# Tuning a nanobody against a nitroreductase

The target is a nitroreductase from the Terrabacteria group.

Target sequence: MQEEVQHLAGEDFCYLTTTGRRSGKAHTIEIWFALNDTTLYLLSGGRDRADWVKNIHQQPAVQVRLGPTTYMGRARILARGTEDELARQIVFAKYAARSTDDLTEWSRASLAVAIDLLNEVK

Starting nanobody, numbered sequentially along the chain: EVQLVESGGGVVQPGGSLRLSCAASGFTLSNNEMYWYRQAAGIERELIASISRRGYPYYVDSVKGRFTISRDNSENTMYLQMNSLRAEDTGLYYCAKRRDKPPEIDLNDLNYFYWGQGTLVTVSS

Computed backbone of the complex, before any changes:
């Protein structure tokens, strides 16, 4: 898994599918990510007001598509600390080179989320 | 100016094949995530396939194994090869490009995209 996932670290987006907290229906977004080993790191500019963050708070089991491959995953909303700082650093580093916007405030102010990738779906 | 022009739609019998084209201008197609959407009558426009900037294809379950997305970077053109067509594949087919690359988007929010005019595919006996 780690070697297969590393080939996909260069993708601009992953596709996060969460379970709607009221409807129970799947909800998929296209989102920036950075990869460390088999853990995905995401930043939410809307923080805990974002629907996908509210969804993972209720149901942390998610699916993530990277390129052609879908993985089961488990989401963790990060508290202040070393992993939270790592998440901000590696997402910023990946997208600062790909964006004309100044991402400094966004990366500092966003809520960090980790997704532990598990097994491939199908 | 970004422009997308779909072509290749038509009337075909069930089980038939069509190849759609999306000619792009005003940007380099291979530097972008590119998408195929379709819209059946009475239904919102839905994603059916995409190709990442790095060339990884994706297909929704209803078309997987029957449709193939590809691109020709020298022609700045994306394709959708549609085989084993079914009546439920009838609809207006659009290619799409992101307007920008924000940190997150809902793929069902059509305001995030540039669109072509669409090409009509009718699958009927």
């Amino acid at each position: 898994m780690q070697e297969e996932v590393q080939h996909l670290a260069g993708e601009d987006f992953c596709y996060l599918t969460t379970t709607g907290r009221r409807s129970g229906k799947a909800h998929t977004i296209e989102i920036w990510f950075a990869l460390n080993d088999t853990t995905l790191y995401l930043l939410s500019g809307g923080r805990d007001r974002a629907d996908w963050v509210k969804n993972i708070h209720q149901q942390p089991a998610v699916q993530v598509r990277l390129g052609p491959t879908t993985y089961m995953g488990r989401a963790r909303i990060l508290a202040r600390g070393t992993e939270d700082e790592l998440a901000r650093q590696i997402v910023f580093a990946k997208y600062a080179a790909r964006s004309t916007d100044d991402l400094t405030e966004w990366s500092r102010a966003s809520l960090a989320v980790a997704i532990d990738l598990l097994n491939e779906v199908k | 100016e970004v422009q997308l022009v779909e072509s290749g739609g038509g009337v075909v019998q069930p089980g038939g094949s069509l190849r759609l084209s999306c000619a792009a201008s005003g940007f380099t197609l291979s530097n972008n995530e590119m998408y195929w959407y379709r819209q059946a009558a009475g239904i919102e426009r839905e994603l059916i396939a995409s190709i990442s900037r790095r060339g990884y294809p994706y297909y929704v379950d209803s078309v997987k194994g029957r449709f193939t997305i590809s691109r020709d970077n020298s022609e700045n053109t994306m394709y959708l090869q549609m085989n084993s067509l079914r009546a439920e594949d009838t609809g207006l087919y659009y290619c799409a490009k992101r307007r920008d690359k924000p940190p997150e988007i809902d793929l069902n929010d059509l305001n995030y995209f540039y669109w072509g005019q669409g090409t009509l595919v009718t699958v009927s006996s």

Every structure here, and every gain, loss or tie in binding, is computed rather than measured.

## 1. L107F

The first mutant puts phenylalanine in place of L107, a residue in the binder's CDR3 loop that rests against the target's Y15 and E30. The predicted effect is unfavorable for binding, so the starting design remains the incumbent, the best design so far.

F107 still touches Y15, but trades E30 for the target's T28 and I29 and forms a backbone hydrogen bond with T28. The larger ring may shift this stretch of the loop away from a fit that suits leucine.

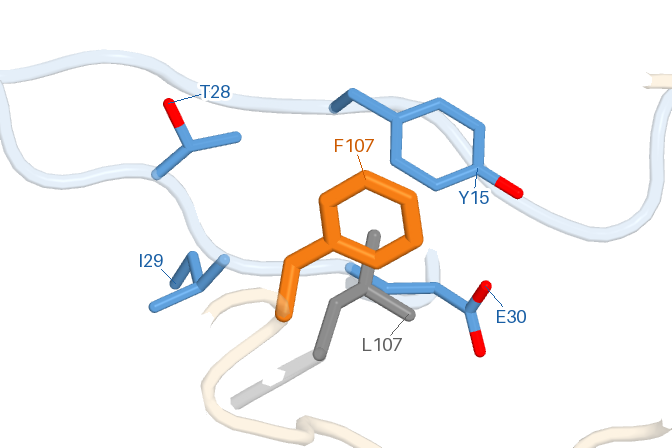
L107F, with the old side chain in gray, the new one in orange, and target residues Y15, T28, I29 and E30 in blue. Each close-up shows one of several predicted models, with close polar atoms joined by dashes; the text goes by what most predictions agree on, which may be fewer bonds.

## 2. Y56N

In CDR2, Y56 lies across the target's L8, E11, G67 and P68. With the smaller asparagine in its place, predicted binding holds steady versus the incumbent, and the tyrosine stays.

N56 gives up L8 and G67, keeps E11 and P68, and adds a hydrogen bond to E11. That bond plausibly makes up for the lost surface.

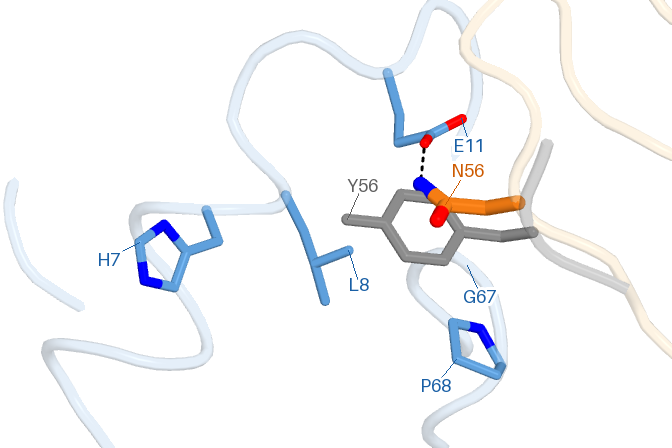
Y56N beside target residues H7, L8, E11, G67 and P68.

## 3. E33R

E33, in CDR1, touches the target's F13 and sits near its D12, another negative charge. Arginine reverses the charge and lengthens the side chain. With E33R applied, binding to the target is predicted to be greatly reduced, and the mutant is dropped.

The complex cannot be modelled with confidence, so there are no new contacts to interpret. One possibility is that arginine is too large for the space, whatever attraction D12 might offer.

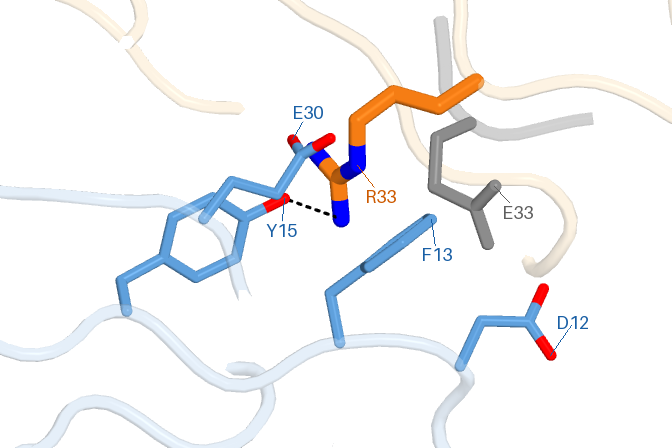
E33R with target residues D12, F13, Y15 and E30.

## 4. D106K

This substitution reverses a charge in CDR3, where D106 only grazes the target's H27 and T28. Its computed effect on binding is neutral, and D106 is retained.

The lysine reaches the target's D51 and forms a salt bridge. At the edge of an interface, such a pair may do little more than repay the cost of displacing water and pinning down a flexible side chain.

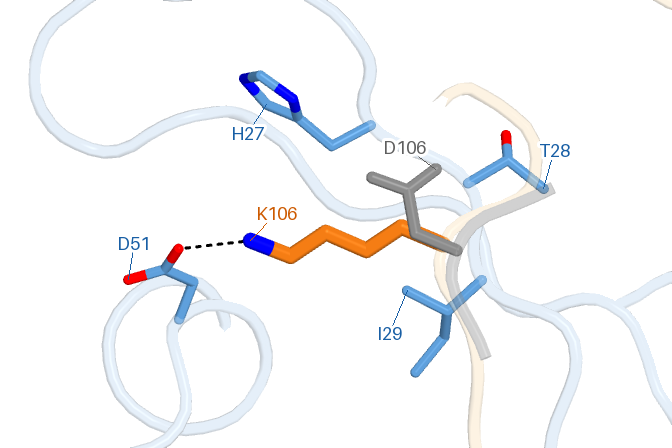
D106K near target residues H27, T28, I29 and D51.

## 5. Y58S

The binder's Y58, in CDR2, leans on the target's R65. When it shrinks to serine, modelled binding stays level with the incumbent, which keeps its place.

S58 still touches R65 and now hydrogen-bonds to it. Arginine can pair with either an aromatic ring or a hydrogen-bond acceptor, and here the two seem to be worth about the same.

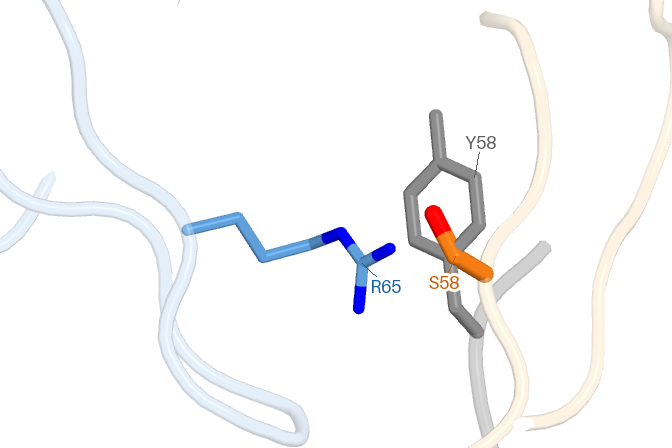
Y58S next to the target's R65.

## 6. P102L

P102 sits in CDR3, in only glancing contact with the target's F13 and W32. With leucine in its place, binding is predicted to be enhanced, and P102L becomes the incumbent.

L102 makes the same faint contacts, so they do not explain the gain. Proline restricts the backbone and has no amide hydrogen, and replacing it may let the loop settle more comfortably.

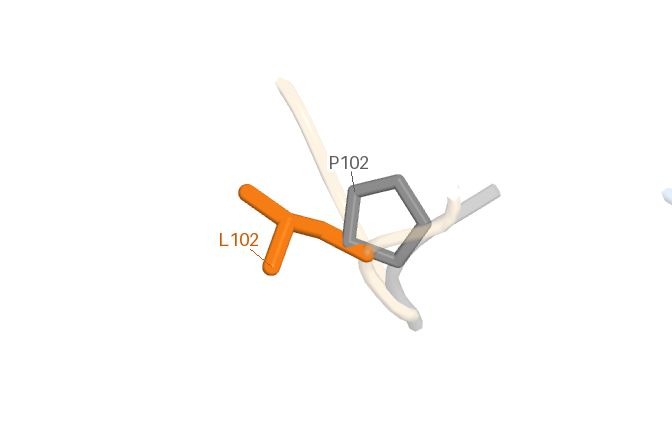
P102L in close-up, with no target residue near enough to be drawn.

## 7. P103R

The neighboring P103 nestles against the target's W32 and W106, and its backbone hydrogen-bonds to that of W32. The expected effect of an arginine here is neutral for binding, so the proline stays.

R103 preserves all of these contacts and adds a salt bridge to the target's D101, while the binder's R98 picks up packing against the target's E30. Arginine's hydrocarbon stem probably stands in for the proline ring, with the new contacts perhaps offsetting lost rigidity.

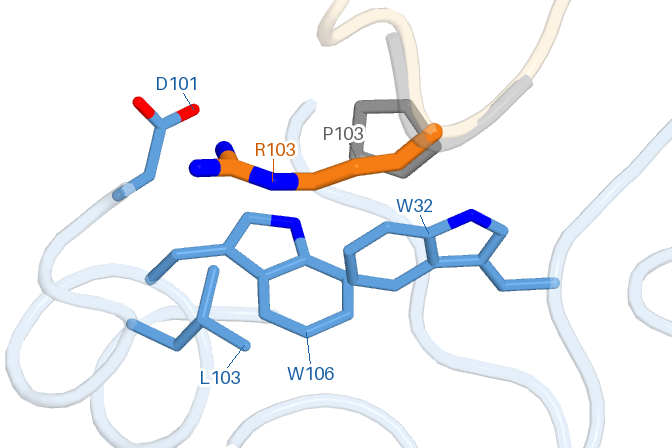
P103R among target residues W32, D101, L103 and W106.

## 8. P57A

Alanine replaces P57, a CDR2 residue that just brushes the target's P68. Predicted binding is about the same as the incumbent's, and the substitution is not kept.

A57 has no lasting contact with the target. The proline ring apparently contributes little here, either directly or by shaping the loop.

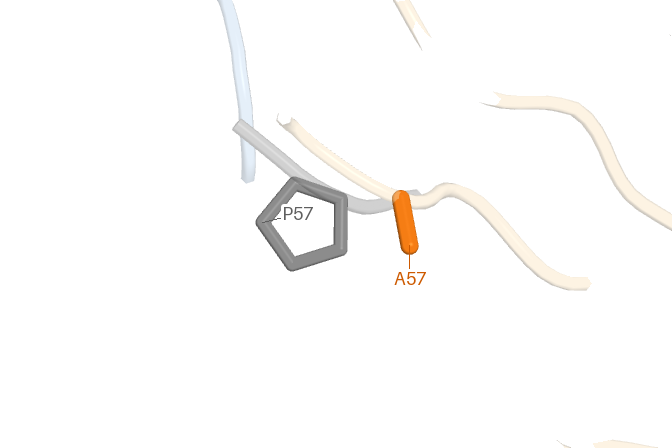
P57A, with no target residue close enough to appear.

## 9. R54Y

R54, in CDR2, lies against the target's G10 and E11. With tyrosine substituted, binding to the target is expected to be reduced, so the arginine remains.

Y54 touches E11 but loses G10. The substitution also removes a positive charge beside the target's acidic E11 and D12. Since R54 forms a salt bridge with E11 in the starting model, both shape and charge may matter.

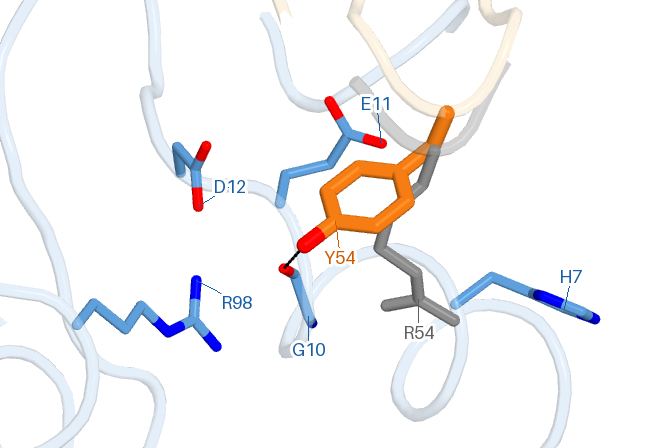
R54Y with target residues H7, G10, E11, D12 and R98.

## 10. S52R

The binder's S52, also in CDR2, hydrogen-bonds to the target's E11. Exchanging it for arginine has a neutral predicted effect on binding, and the incumbent stands.

R52 forms a salt bridge with E11, touches the target's F13 and hydrogen-bonds to its Y15, as the binder's S50 now does too. Meanwhile, the binder's R54 loses its packing against G10 and E11, pairing with the target's D12 and approaching the target's positive R98. The new contacts seem to come at this neighbor's expense.

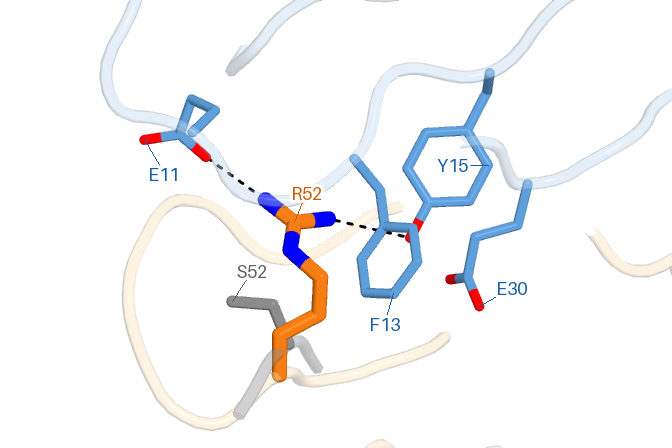
S52R, with the old binder laid onto the new pose, beside target residues E11, F13, Y15 and E30.

## 11. Y58H

This mutant gives Y58, the CDR2 partner of the target's R65, the smaller ring of histidine. Computed binding holds steady versus the incumbent, and Y58 is kept.

Like serine, histidine both touches R65 and hydrogen-bonds to it. Three different side chains fare alike, which suggests a tolerant position, at least for residues with a polar group.

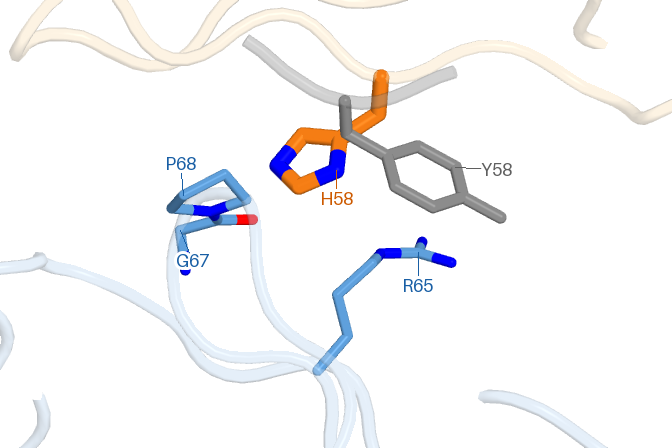
Y58H near target residues R65, G67 and P68.

## 12. E33T

In the incumbent, E33 of CDR1 touches the target's F13 and lies close to two target acids, E11 and D12. Threonine is shorter and uncharged. With E33T applied, predicted binding is enhanced, and the incumbent becomes E33T/P102L.

T33 only skims the target's F13 and Y15, and the binder's I105 loses its packing against the target's E30. The gain therefore probably comes from relieving charge repulsion. Arginine also removes the negative charge yet fares far worse, so a compact side chain seems important too.

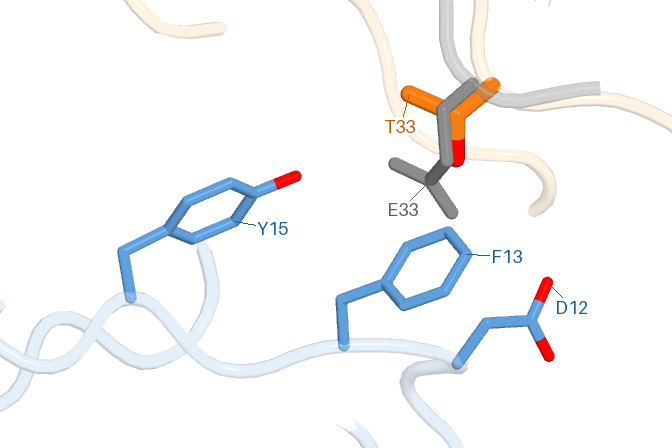
E33T beside target residues D12, F13 and Y15.

## 13. P103G

Glycine removes the ring that P103, in CDR3, sets against the target's W32 and W106. The predicted effect is strongly unfavorable for binding, and the mutant is discarded.

The backbone hydrogen bond to W32 survives, and the binder's I105 regains its packing against the target's E30, but position 103 no longer packs against either tryptophan. Lost nonpolar contact and a floppier loop are the likely costs, which fits with arginine keeping that contact and being tolerated.

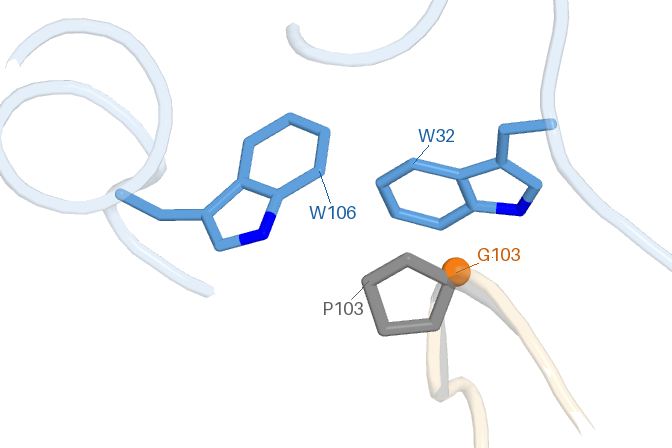
P103G with the target's W32 and W106.

## 14. K101G

Here glycine replaces K101, a CDR3 residue in marginal contact with the target's W32. Modelled binding improves over the incumbent, and K101G is carried forward alongside E33T/P102L.

G101 itself still hardly meets W32, and the new contacts appear in other loops. The binder's T33 settles against the target's F13, while its R53 packs against the target's D12 and hydrogen-bonds to the backbone of G10. Losing a long side chain, or freeing the backbone, may let the whole nanobody sit closer.

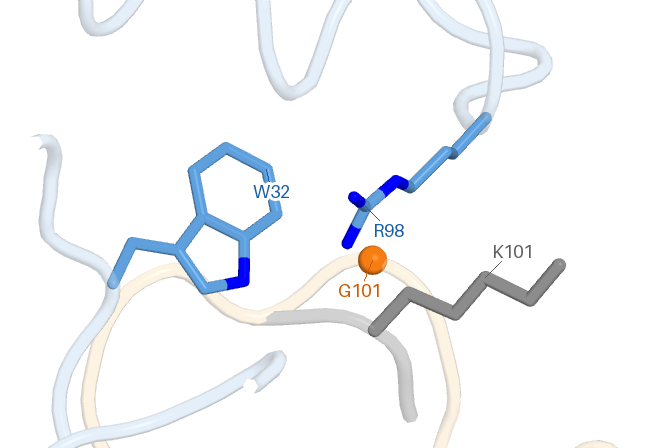
K101G near target residues W32 and R98.

## 15. P103F

Phenylalanine puts an aromatic ring where the binder's P103 meets the target's W32 and W106. With P103F applied, binding is predicted to be sharply reduced, and the incumbent is unchanged.

F103 keeps the backbone bond and both tryptophan contacts, and even reaches the target's L103, so its own contacts do not explain the drop. Next door, however, the binder's L102 loses a backbone hydrogen bond that it makes to W32 in the incumbent. The bulky ring may push the loop out of position in a way that flexible arginine avoids.

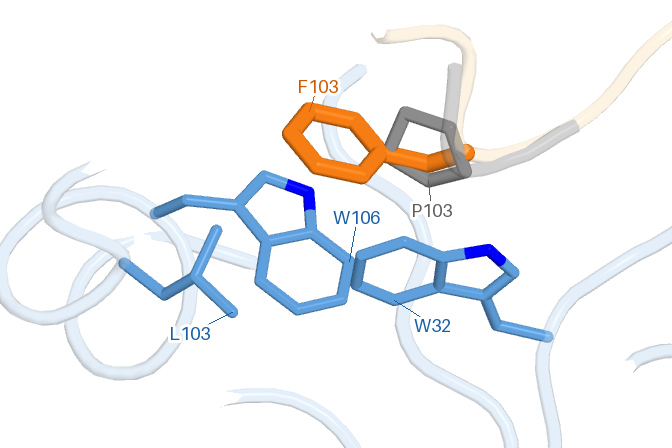
P103F among target residues W32, L103 and W106.

## What this target wants from a binder

The best design is E33T/K101G/P102L. It is predicted to bind far better than the starting nanobody, and its interface is modelled with confidence.

Final sequence: EVQLVESGGGVVQPGGSLRLSCAASGFTLSNNTMYWYRQAAGIERELIASISRRGYPYYVDSVKGRFTISRDNSENTMYLQMNSLRAEDTGLYYCAKRRDGLPEIDLNDLNYFYWGQGTLVTVSS

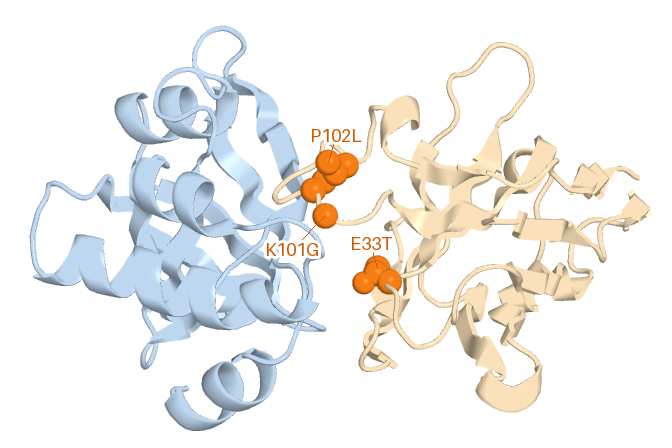
The final complex, with the target in pale blue, the binder in pale orange and the side chains changed by E33T/K101G/P102L as orange spheres.

The predictions favor a CDR3 that pairs backbone to backbone with the target, P103 with W32 and I105 with E30. Between them, the binder's E104 touches the target's I31 and hydrogen-bonds to its W52. Position 103 appears to need a side chain that covers the target's W32 and W106 without crowding the loop: proline or arginine, but not glycine or phenylalanine. Leucine is preferred to phenylalanine at 107, and G101 and L102 help despite little side-chain contact, probably through loop shape.

Around the target's acidic residues, the models favor positive charges and hydrogen-bond donors. The binder's R53 and R54 pair with D12 and E11, S52 bonds to E11, and the binder's Y35 and R98 hold E30. Of these, R53, Y35 and R98 are never varied, so their value is inferred from the structure alone. Position 33 does best small and neutral, with glutamate and especially arginine to be avoided, and position 54 prefers arginine to tyrosine.

Binder positions 56 and 58 touch the target but accept smaller polar residues, and extra salt bridges from 52, 103 or 106 bring no clear predicted benefit. On this surface, the predictions appear to reward removing repulsion and letting the loops settle more than adding charge pairs or bulky rings.